# Designing an antibody Fv against a DUF3024 protein

The target is a DUF3024 domain-containing protein from Actinomycetota.

Target sequence: MAVPDPHLRQIVRWCEGRIPERALHQVRVECTVRASHVTIYEVRAPWADGPRRAIAQLRHDGSLWRLYGPDRNARWQPLPDVPPHSTPGPLLDVVGGEPGFW

Starting Fv, with heavy (HC) and light (LC) chains each numbered sequentially: VH: QVQLVESGGGVVRPGRSLRLSCAASGFTFSDFDMNWVRQAPGKGLEWVAYIKEDGSSKYYRDSVKGRFTISRDDSKNTLYLQMNSLRTEDTAVYYCARDPLYGPYYDDSSDGKPVWGLGTTVTVSS VL: DIVMTQSPLSLSVTPGEPASISCRSSQSLSKSDNINLLDWYLQKPGHSPQLLIYLASDRASGVPDRFSGSGSGTEYTLKISRVEAEDVGVYYCMQIGKDSDTFGQGTKLEIK

The predicted pose of the binder on its target:
């Protein structure tokens, strides 16, 4: 089930704003949408052929967003100390925060 | 062979103008973002300005905003720095610097490395 | 502008011994634990600067593995495990910012 548009645009703009333009030859932050999941990736040069590293996933259940992180087996687990929110902003603040998330 | 050669430096009085040029050869100039970096005598490096490969973005250090203009002419393979209202604190060797092209950083090719010129000297004195 | 502060400002090292250079920023340069927008450059005497380290810890092409970078947030370190004669010069850290880039003051490395 797809998520409406203002939230997706907010997540996309957050990803696009993470890396200054002058550093884009070193690294990028990108996201992809699949159904109600938005996965945030780190992409290092060379990104034409390089693997993307998934760092976070935001999942929408129809009313609330929840933040997921990968466990040591690369499986998505909800972050236990991060409550769900009606908008992605507070969750994006956690992804962008220090330390230890990515 | 990748090469950047700066010119246009000189000795001028405060308040005057100079235009620096950087002639590029040995690579496809229009593919690369470019910078000016300066080094005052006996001092460290100081970034001055940046221009994107297509000219769509320009950024300047605060102390030169409104006085300096970076530009490029891809038909001449040349980067420019127009320096107006020069001050004594603008005295430095000015380097032209090429950012790496997007692609493999880990390659020994020149396209994966920053490239710097040898610099041109600007002296602003009364 | 972000202020970059290096220490020490000069360093005299016996060949074969380690060296360590610190760089502190006035604001965090981290976008994540793994994305720290800080470069290290070496300017050898009489030469233009050359990139050693980018993203705080990644060696540029052709840079020997005796050079290593580490750090996050506001504190970063360049280490040389065994200094060689060709390592003489001035080392700079540089942050890549939204609107501007900033170099540290430089650290001069000399051989005893």
């Amino acid at each position: 089930m797809a998520v409406p548009d203002p939230h997706l645009r907010q997540i996309v703009r957050w990803c696009e704003g993470r890396i200054p333009e002058r550093a884009l030859h070193q690294v990028r932050v990108e996201c992809t949408v699949r159904a109600s999941h938005v996965t945030i990736y780190e992409v290092r040069a060379p990104w034409a052929d390089g693997p993307r590293r998934a760092i976070a996933q935001l999942r929408h259940d129809g009313s609330l967003w929840r933040l997921y992180g990968p466990d040591r087996n690369a499986r998505w687990q909800p972050l236990p100390d991060v409550p769900p929110h009606s908008t992605p902003g507070p969750l994006l603040d956690v992804v962008g925060g220090e330390p230890g998330f990515w | 062979q990748v090469q950047l050669v700066e010119s246009g430096g000189g000795v001028v009085r405060p308040g005057r103008s100079l235009r620096l040029s950087c002639a590029a050869s040995g690579f496809t100039f229009s593919d690369f973002d470019m910078n000016w970096v300066r080094q005052a005598p006996g001092k460290g490096l100081e970034w001055v300005a940046y221009i994107k490969e297509d000219g769509s973005s320009k950024y300047y250090r605060d102390s030169v905003k409104g006085r300096f203009t970076i530009s490029r002419d891809d038909s001449k393979n040349t980067l420019y720095l127009q320096m107006n209202s020069l001050r004594t604190e603008d005295t430095a060797v000015y380097y032209c610097a090429r950012d790496p092209l997007y692609g493999p950083y880990y390659d020994d090719s020149s396209d994966g490395k920053p490239v710097w010129g040898l610099g041109t000297t600007v002296t602003v004195s009364s | 502008d972000i202020v970059m502060t290096q220490s020490p400002l000069s360093l005299s090292v016996t060949p074969g011994e380690p060296a360590s250079i610190s760089c502190r920023s006035s604001q965090s340069l981290s976008k994540s634990d793994n994305i720290n927008l800080l470069d290290w450059y070496l300017q050898k005497p009489g030469h233009s600067p050359q990139l050693l380290i980018y993203l705080a810890s990644d060696r540029a092409s052709g840079v020997p593995d005796r050079f290593s970078g580490s750090g996050s947030g506001t504190e970063y370190t360049l280490k040389i495990s065994r200094v060689e004669a060709e390592d003489v010069g001035v080392y700079y850290c540089m942050q890549i910012g939204k609107d501007s880039d900033t170099f540290g003051q430089g650290t001069k490395l000399e051989i005893k």

All structures and binding outcomes here are computed predictions, not measurements.

## The light chain loops

Problem 1. LC L55 rests against target Q26 and V27, and LC I96 against target R22 and A23. What happens with LC L55Y and LC I96Y?

Solution. The result is a large predicted loss, so the starting design remains the incumbent, the best so far. The variant cannot be placed reliably on the target. Perhaps the tyrosines are too bulky.

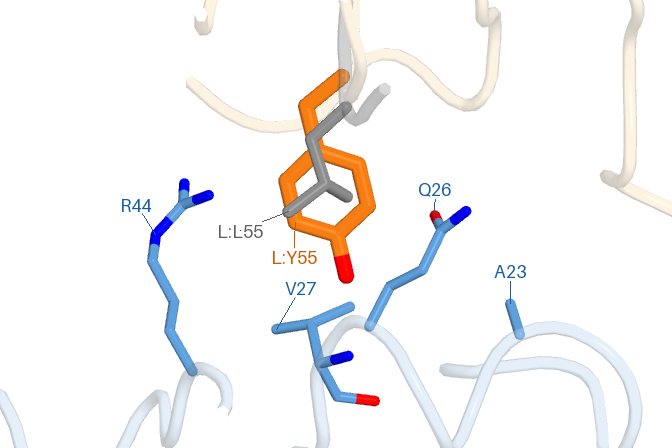
LC L55Y overlaid near target Q26, V27 and R44, with the old side chain gray, the new one orange and target residues blue. The close-ups each come from a single predicted structure, whose polar contacts are dashed; a bond that most other predictions lack is treated as absent in the text.

Problem 2. What if LC I96Y is paired instead with HC P104Q, which replaces a proline with no stable target contact?

Solution. A predicted loss follows, again without a trustworthy pose. Suspicion falls on the shared LC I96Y, although neither trial isolates it.

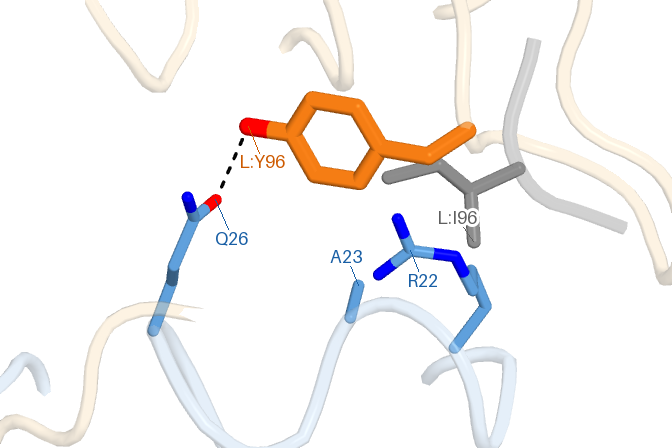
LC I96Y beside target R22, A23 and Q26.

Problem 3. LC S30 has no lasting target contact, while LC D101 forms a salt bridge with target R22. How do LC S30R and LC D101Q fare?

Solution. The prediction is essentially unchanged. LC R30 forms a salt bridge with target E98. Target R22 hydrogen-bonds to LC Q101 and pairs with HC D99, which may compensate for the missing charge.

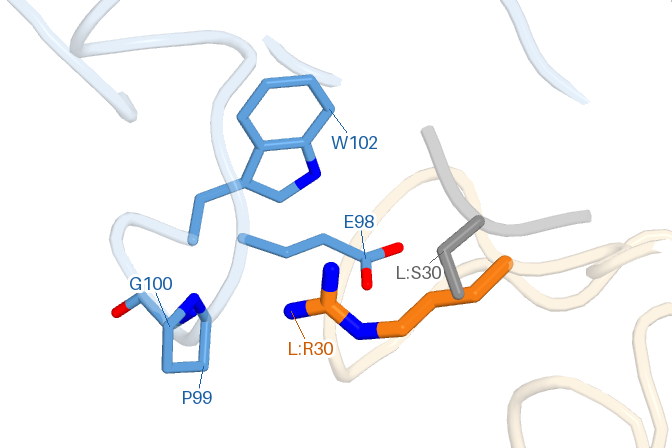
LC S30R near target E98, P99, G100 and W102.

## The heavy chain at target E21, R22 and W47

Problem 4. HC Y50 and HC Y59 both lie against target R22, and the latter hydrogen-bonds to target E21. What comes of HC Y50E with HC Y59H?

Solution. They tie with the incumbent. HC E50 makes a salt bridge to target R22, which HC H59 still touches, but target E21 loses its bonds to HC positions 52 and 59. These changes plausibly cancel.

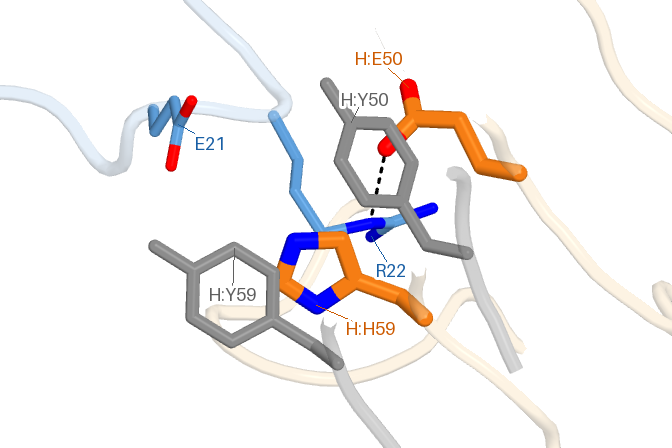
HC Y50E and HC Y59H with target E21 and R22.

Problem 5. HC K52 forms a salt bridge with target E21. Does the mutation HC K52N matter?

Solution. There is no appreciable predicted change. Asparagine hydrogen-bonds to the same glutamate, suggesting that a neutral polar partner is enough.

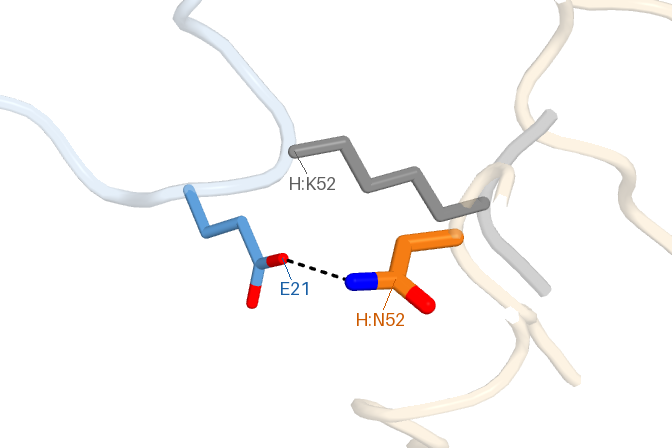
HC K52N beside target E21.

Problem 6. HC G103 only grazes target A45. What does HC G103K do?

Solution. It brings a predicted gain and joins the incumbent. The lysine merely brushes target W47, so direct contacts do not explain the result.

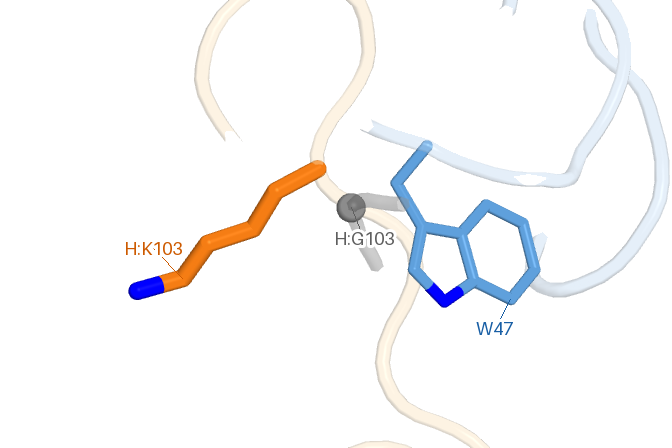
HC G103K overlaid near target W47.

Problem 7. HC Y50G removes a ring that leans on target R22. How does the design respond?

Solution. The prediction holds level. Glycine makes no stable contact and the salt bridge from HC K52 to target E21 disappears, but HC W47 now meets target R22, possibly standing in for the ring.

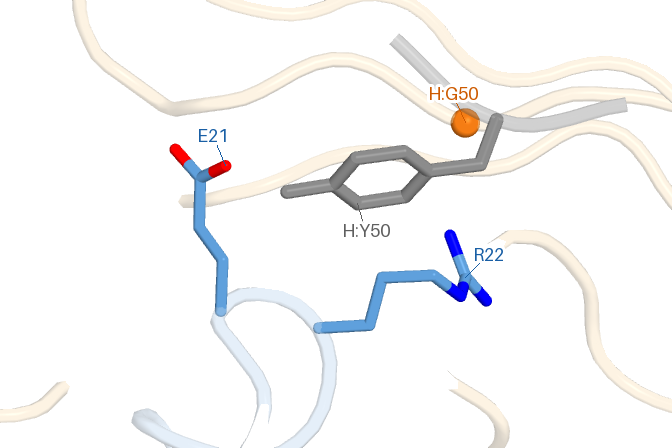
HC Y50G with target E21 and R22.

## The light chain at target R22 to V27

Problem 8. LC I96 touches target R22 and A23, and the LC S100 backbone hydrogen-bonds to that arginine. What follows from LC I96L and LC S100D?

Solution. Neither a gain nor a loss is predicted. Leucine sits against target A23 and Q26, while LC D100 hardly reaches target R22. The backbone bond appears dispensable.

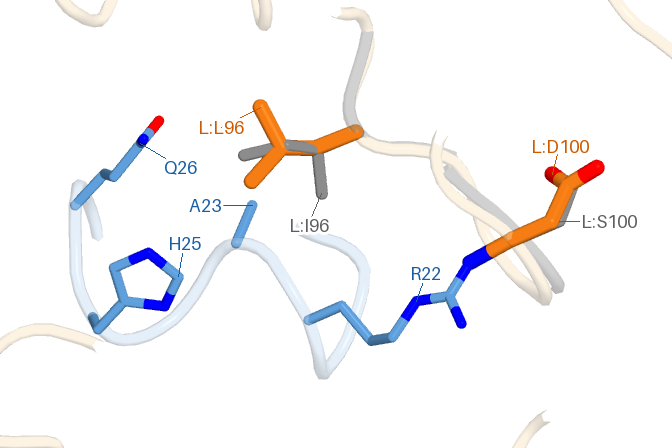
LC I96L and LC S100D near target R22, A23 and Q26.

Problem 9. In the incumbent, LC L55 contacts target Q26, V27 and R44, and the LC G97 backbone hydrogen-bonds to target R22. What about LC L55P with LC G97M?

Solution. The predicted loss is large, and no dependable pose emerges. Proline restricts the backbone and methionine adds bulk where there was none, so either could distort its loop.

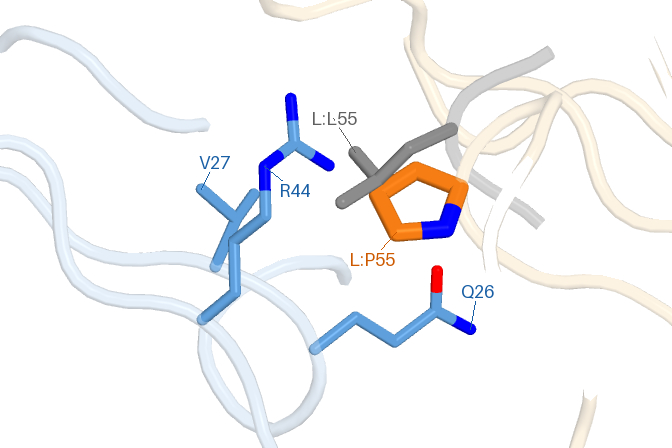
LC L55P beside target Q26, V27 and R44.

## LC CDR1 and the heavy chain loops

Problem 10. The HC L101 backbone hydrogen-bonds to target W47, while LC D33 bonds to the backbone of target G100 and W102. How do HC L101K and LC D33N compare?

Solution. A predicted gain makes this pair part of the incumbent. HC K101 has no consistent target contact. LC N33 keeps the backbone-to-backbone bond with target W102, adds another hydrogen bond to that backbone and nestles against the residue. An amide can donate hydrogen bonds as well as accept them, which may help, though the two mutations are not tested separately.

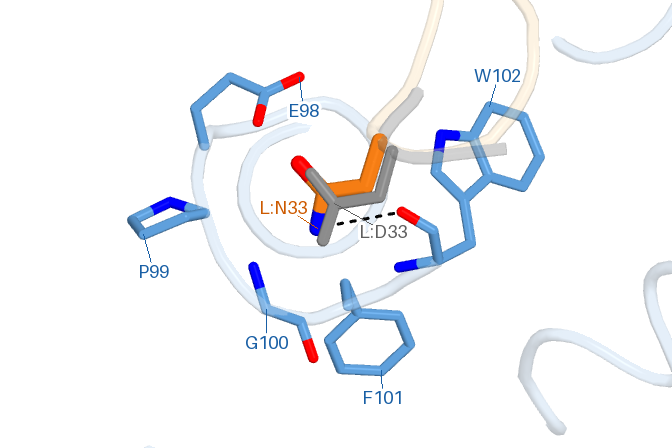
LC D33N alongside target G100, F101 and W102.

Problem 11. HC Y59 hydrogen-bonds to target E21 and lies against target R22, which LC D99 only skims. What is the effect of HC Y59D and LC D99N?

Solution. This trial yields a predicted loss. HC D59 loses both contacts, HC S57 lets go of target E21, and LC N99 stays peripheral. Aspartate is probably too short to reach the arginine, unlike the earlier histidine, and may repel the glutamate.

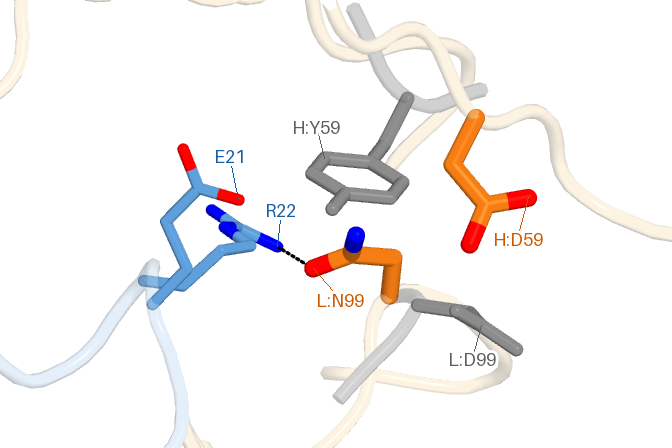
HC Y59D and LC D99N with target E21 and R22.

Problem 12. LC I35 sits among target I19, V27 and E42. Where does LC I35E lead?

Solution. It leads to a large predicted loss, with no reliable pose to inspect. The likely cause is a negative charge placed beside two hydrophobic side chains and another acid.

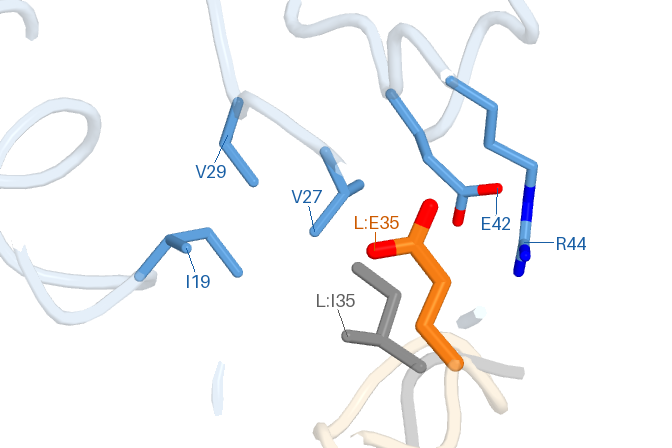
LC I35E overlaid near target I19, V27 and E42.

Problem 13. HC K101 lacks a stable target contact, and LC K31 touches target P20. What do HC K101P and LC K31L change?

Solution. Together they deliver a predicted gain and are carried forward. LC L31 covers target I19 and P20, and the HC P101 backbone hydrogen-bonds to target W47. Nearby, HC P104 meets that tryptophan, and HC Y102 trades target V43 and A45 for target L24 and R28. Leucine plausibly suits the nonpolar patch while proline reshapes its loop, but either could be responsible.

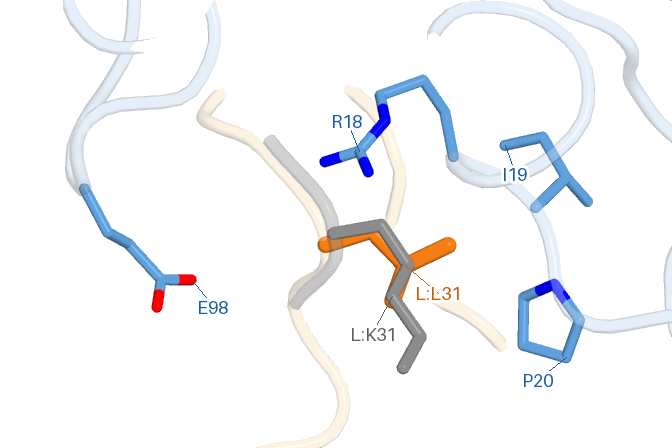
LC K31L near target R18, I19 and P20.

## The side chains around target R22 and V27

Problem 14. LC I96 contacts target R22 and A23, while LC S100 now only brushes the arginine. How does LC I96L do alongside LC S100G?

Solution. The prediction scarcely moves. Leucine shifts to target Q26, and glycine has no lasting contact. Target R22 parts from HC Y59 but gains a salt bridge with HC D99, apparently an even exchange.

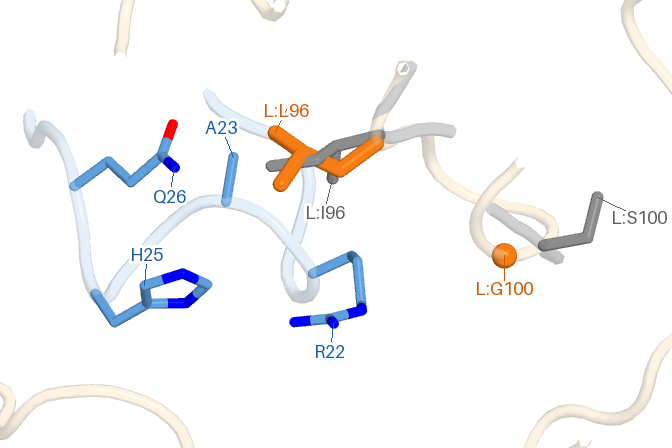
LC I96L and LC S100G near target R22, A23 and Q26.

Problem 15. HC Y50 rests on target R22, and HC K103 grazes target W47. What results from HC Y50K and HC K103F?

Solution. A loss is predicted. HC K50 puts a positive charge near target R22, while HC F103 makes only glancing contact with target R28 and W47. Since HC position 50 tolerates glutamate and glycine, repulsion is a likelier cause than the missing ring, though giving up HC K103 may also contribute.

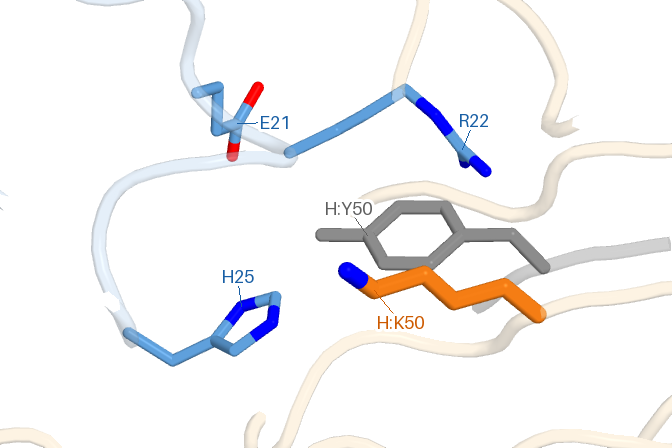
HC Y50K with target E21, R22 and H25.

Problem 16. LC I35 now lies against target V27 and E42. Does LC I35V make a difference?

Solution. The prediction is about the same, and the incumbent stays. Valine touches target V27 and W102, suggesting that a smaller side chain serves if it remains hydrophobic.

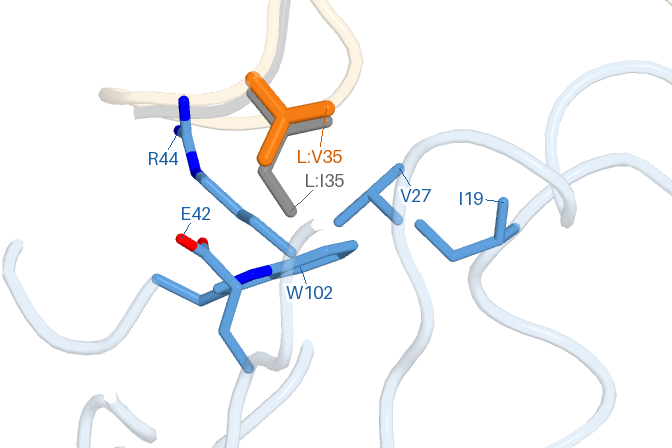
LC I35V among target I19, V27, E42 and W102.

## The whole interface

The best design comes from trial 13 and differs from the start by HC L101P, HC G103K, LC K31L and LC D33N. Its overall predicted gain is large, and its interface is modelled with moderate confidence.

Final sequence: VH: QVQLVESGGGVVRPGRSLRLSCAASGFTFSDFDMNWVRQAPGKGLEWVAYIKEDGSSKYYRDSVKGRFTISRDDSKNTLYLQMNSLRTEDTAVYYCARDPPYKPYYDDSSDGKPVWGLGTTVTVSS VL: DIVMTQSPLSLSVTPGEPASISCRSSQSLSLSNNINLLDWYLQKPGHSPQLLIYLASDRASGVPDRFSGSGSGTEYTLKISRVEAEDVGVYYCMQIGKDSDTFGQGTKLEIK

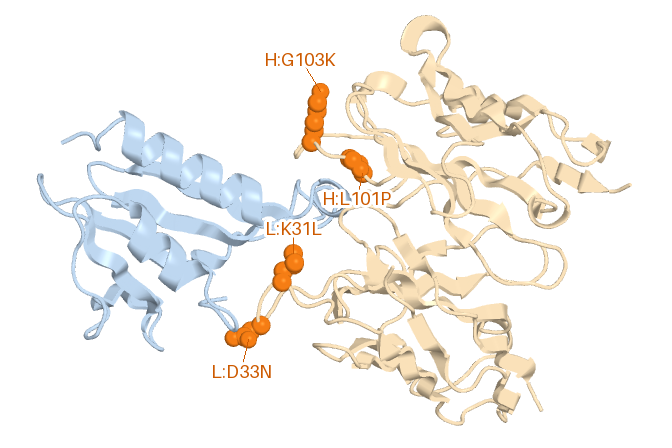
The final complex, with the target pale blue, the binder pale orange and side chains that differ from the start as orange spheres.

The predictions favor aliphatic side chains at LC positions 31, 35, 55 and 96, covering target I19, P20, A23 and V27. Target R22 is held by aromatic residues, including HC Y59, and by the acidic LC D101, though its partners can vary. Target E21 accepts lysine or asparagine at HC position 52, and target R44 pairs with LC D58, which is untested. The favored loops have LC N33 against the backbone of target W102, with HC P101 and HC K103 near target W47.

The predictions argue most directly against an acid at LC position 35. Paired mutations also suggest avoiding aspartate at HC position 59, a positive charge at HC position 50, tyrosine or proline at LC position 55, and added bulk at LC positions 96 and 97.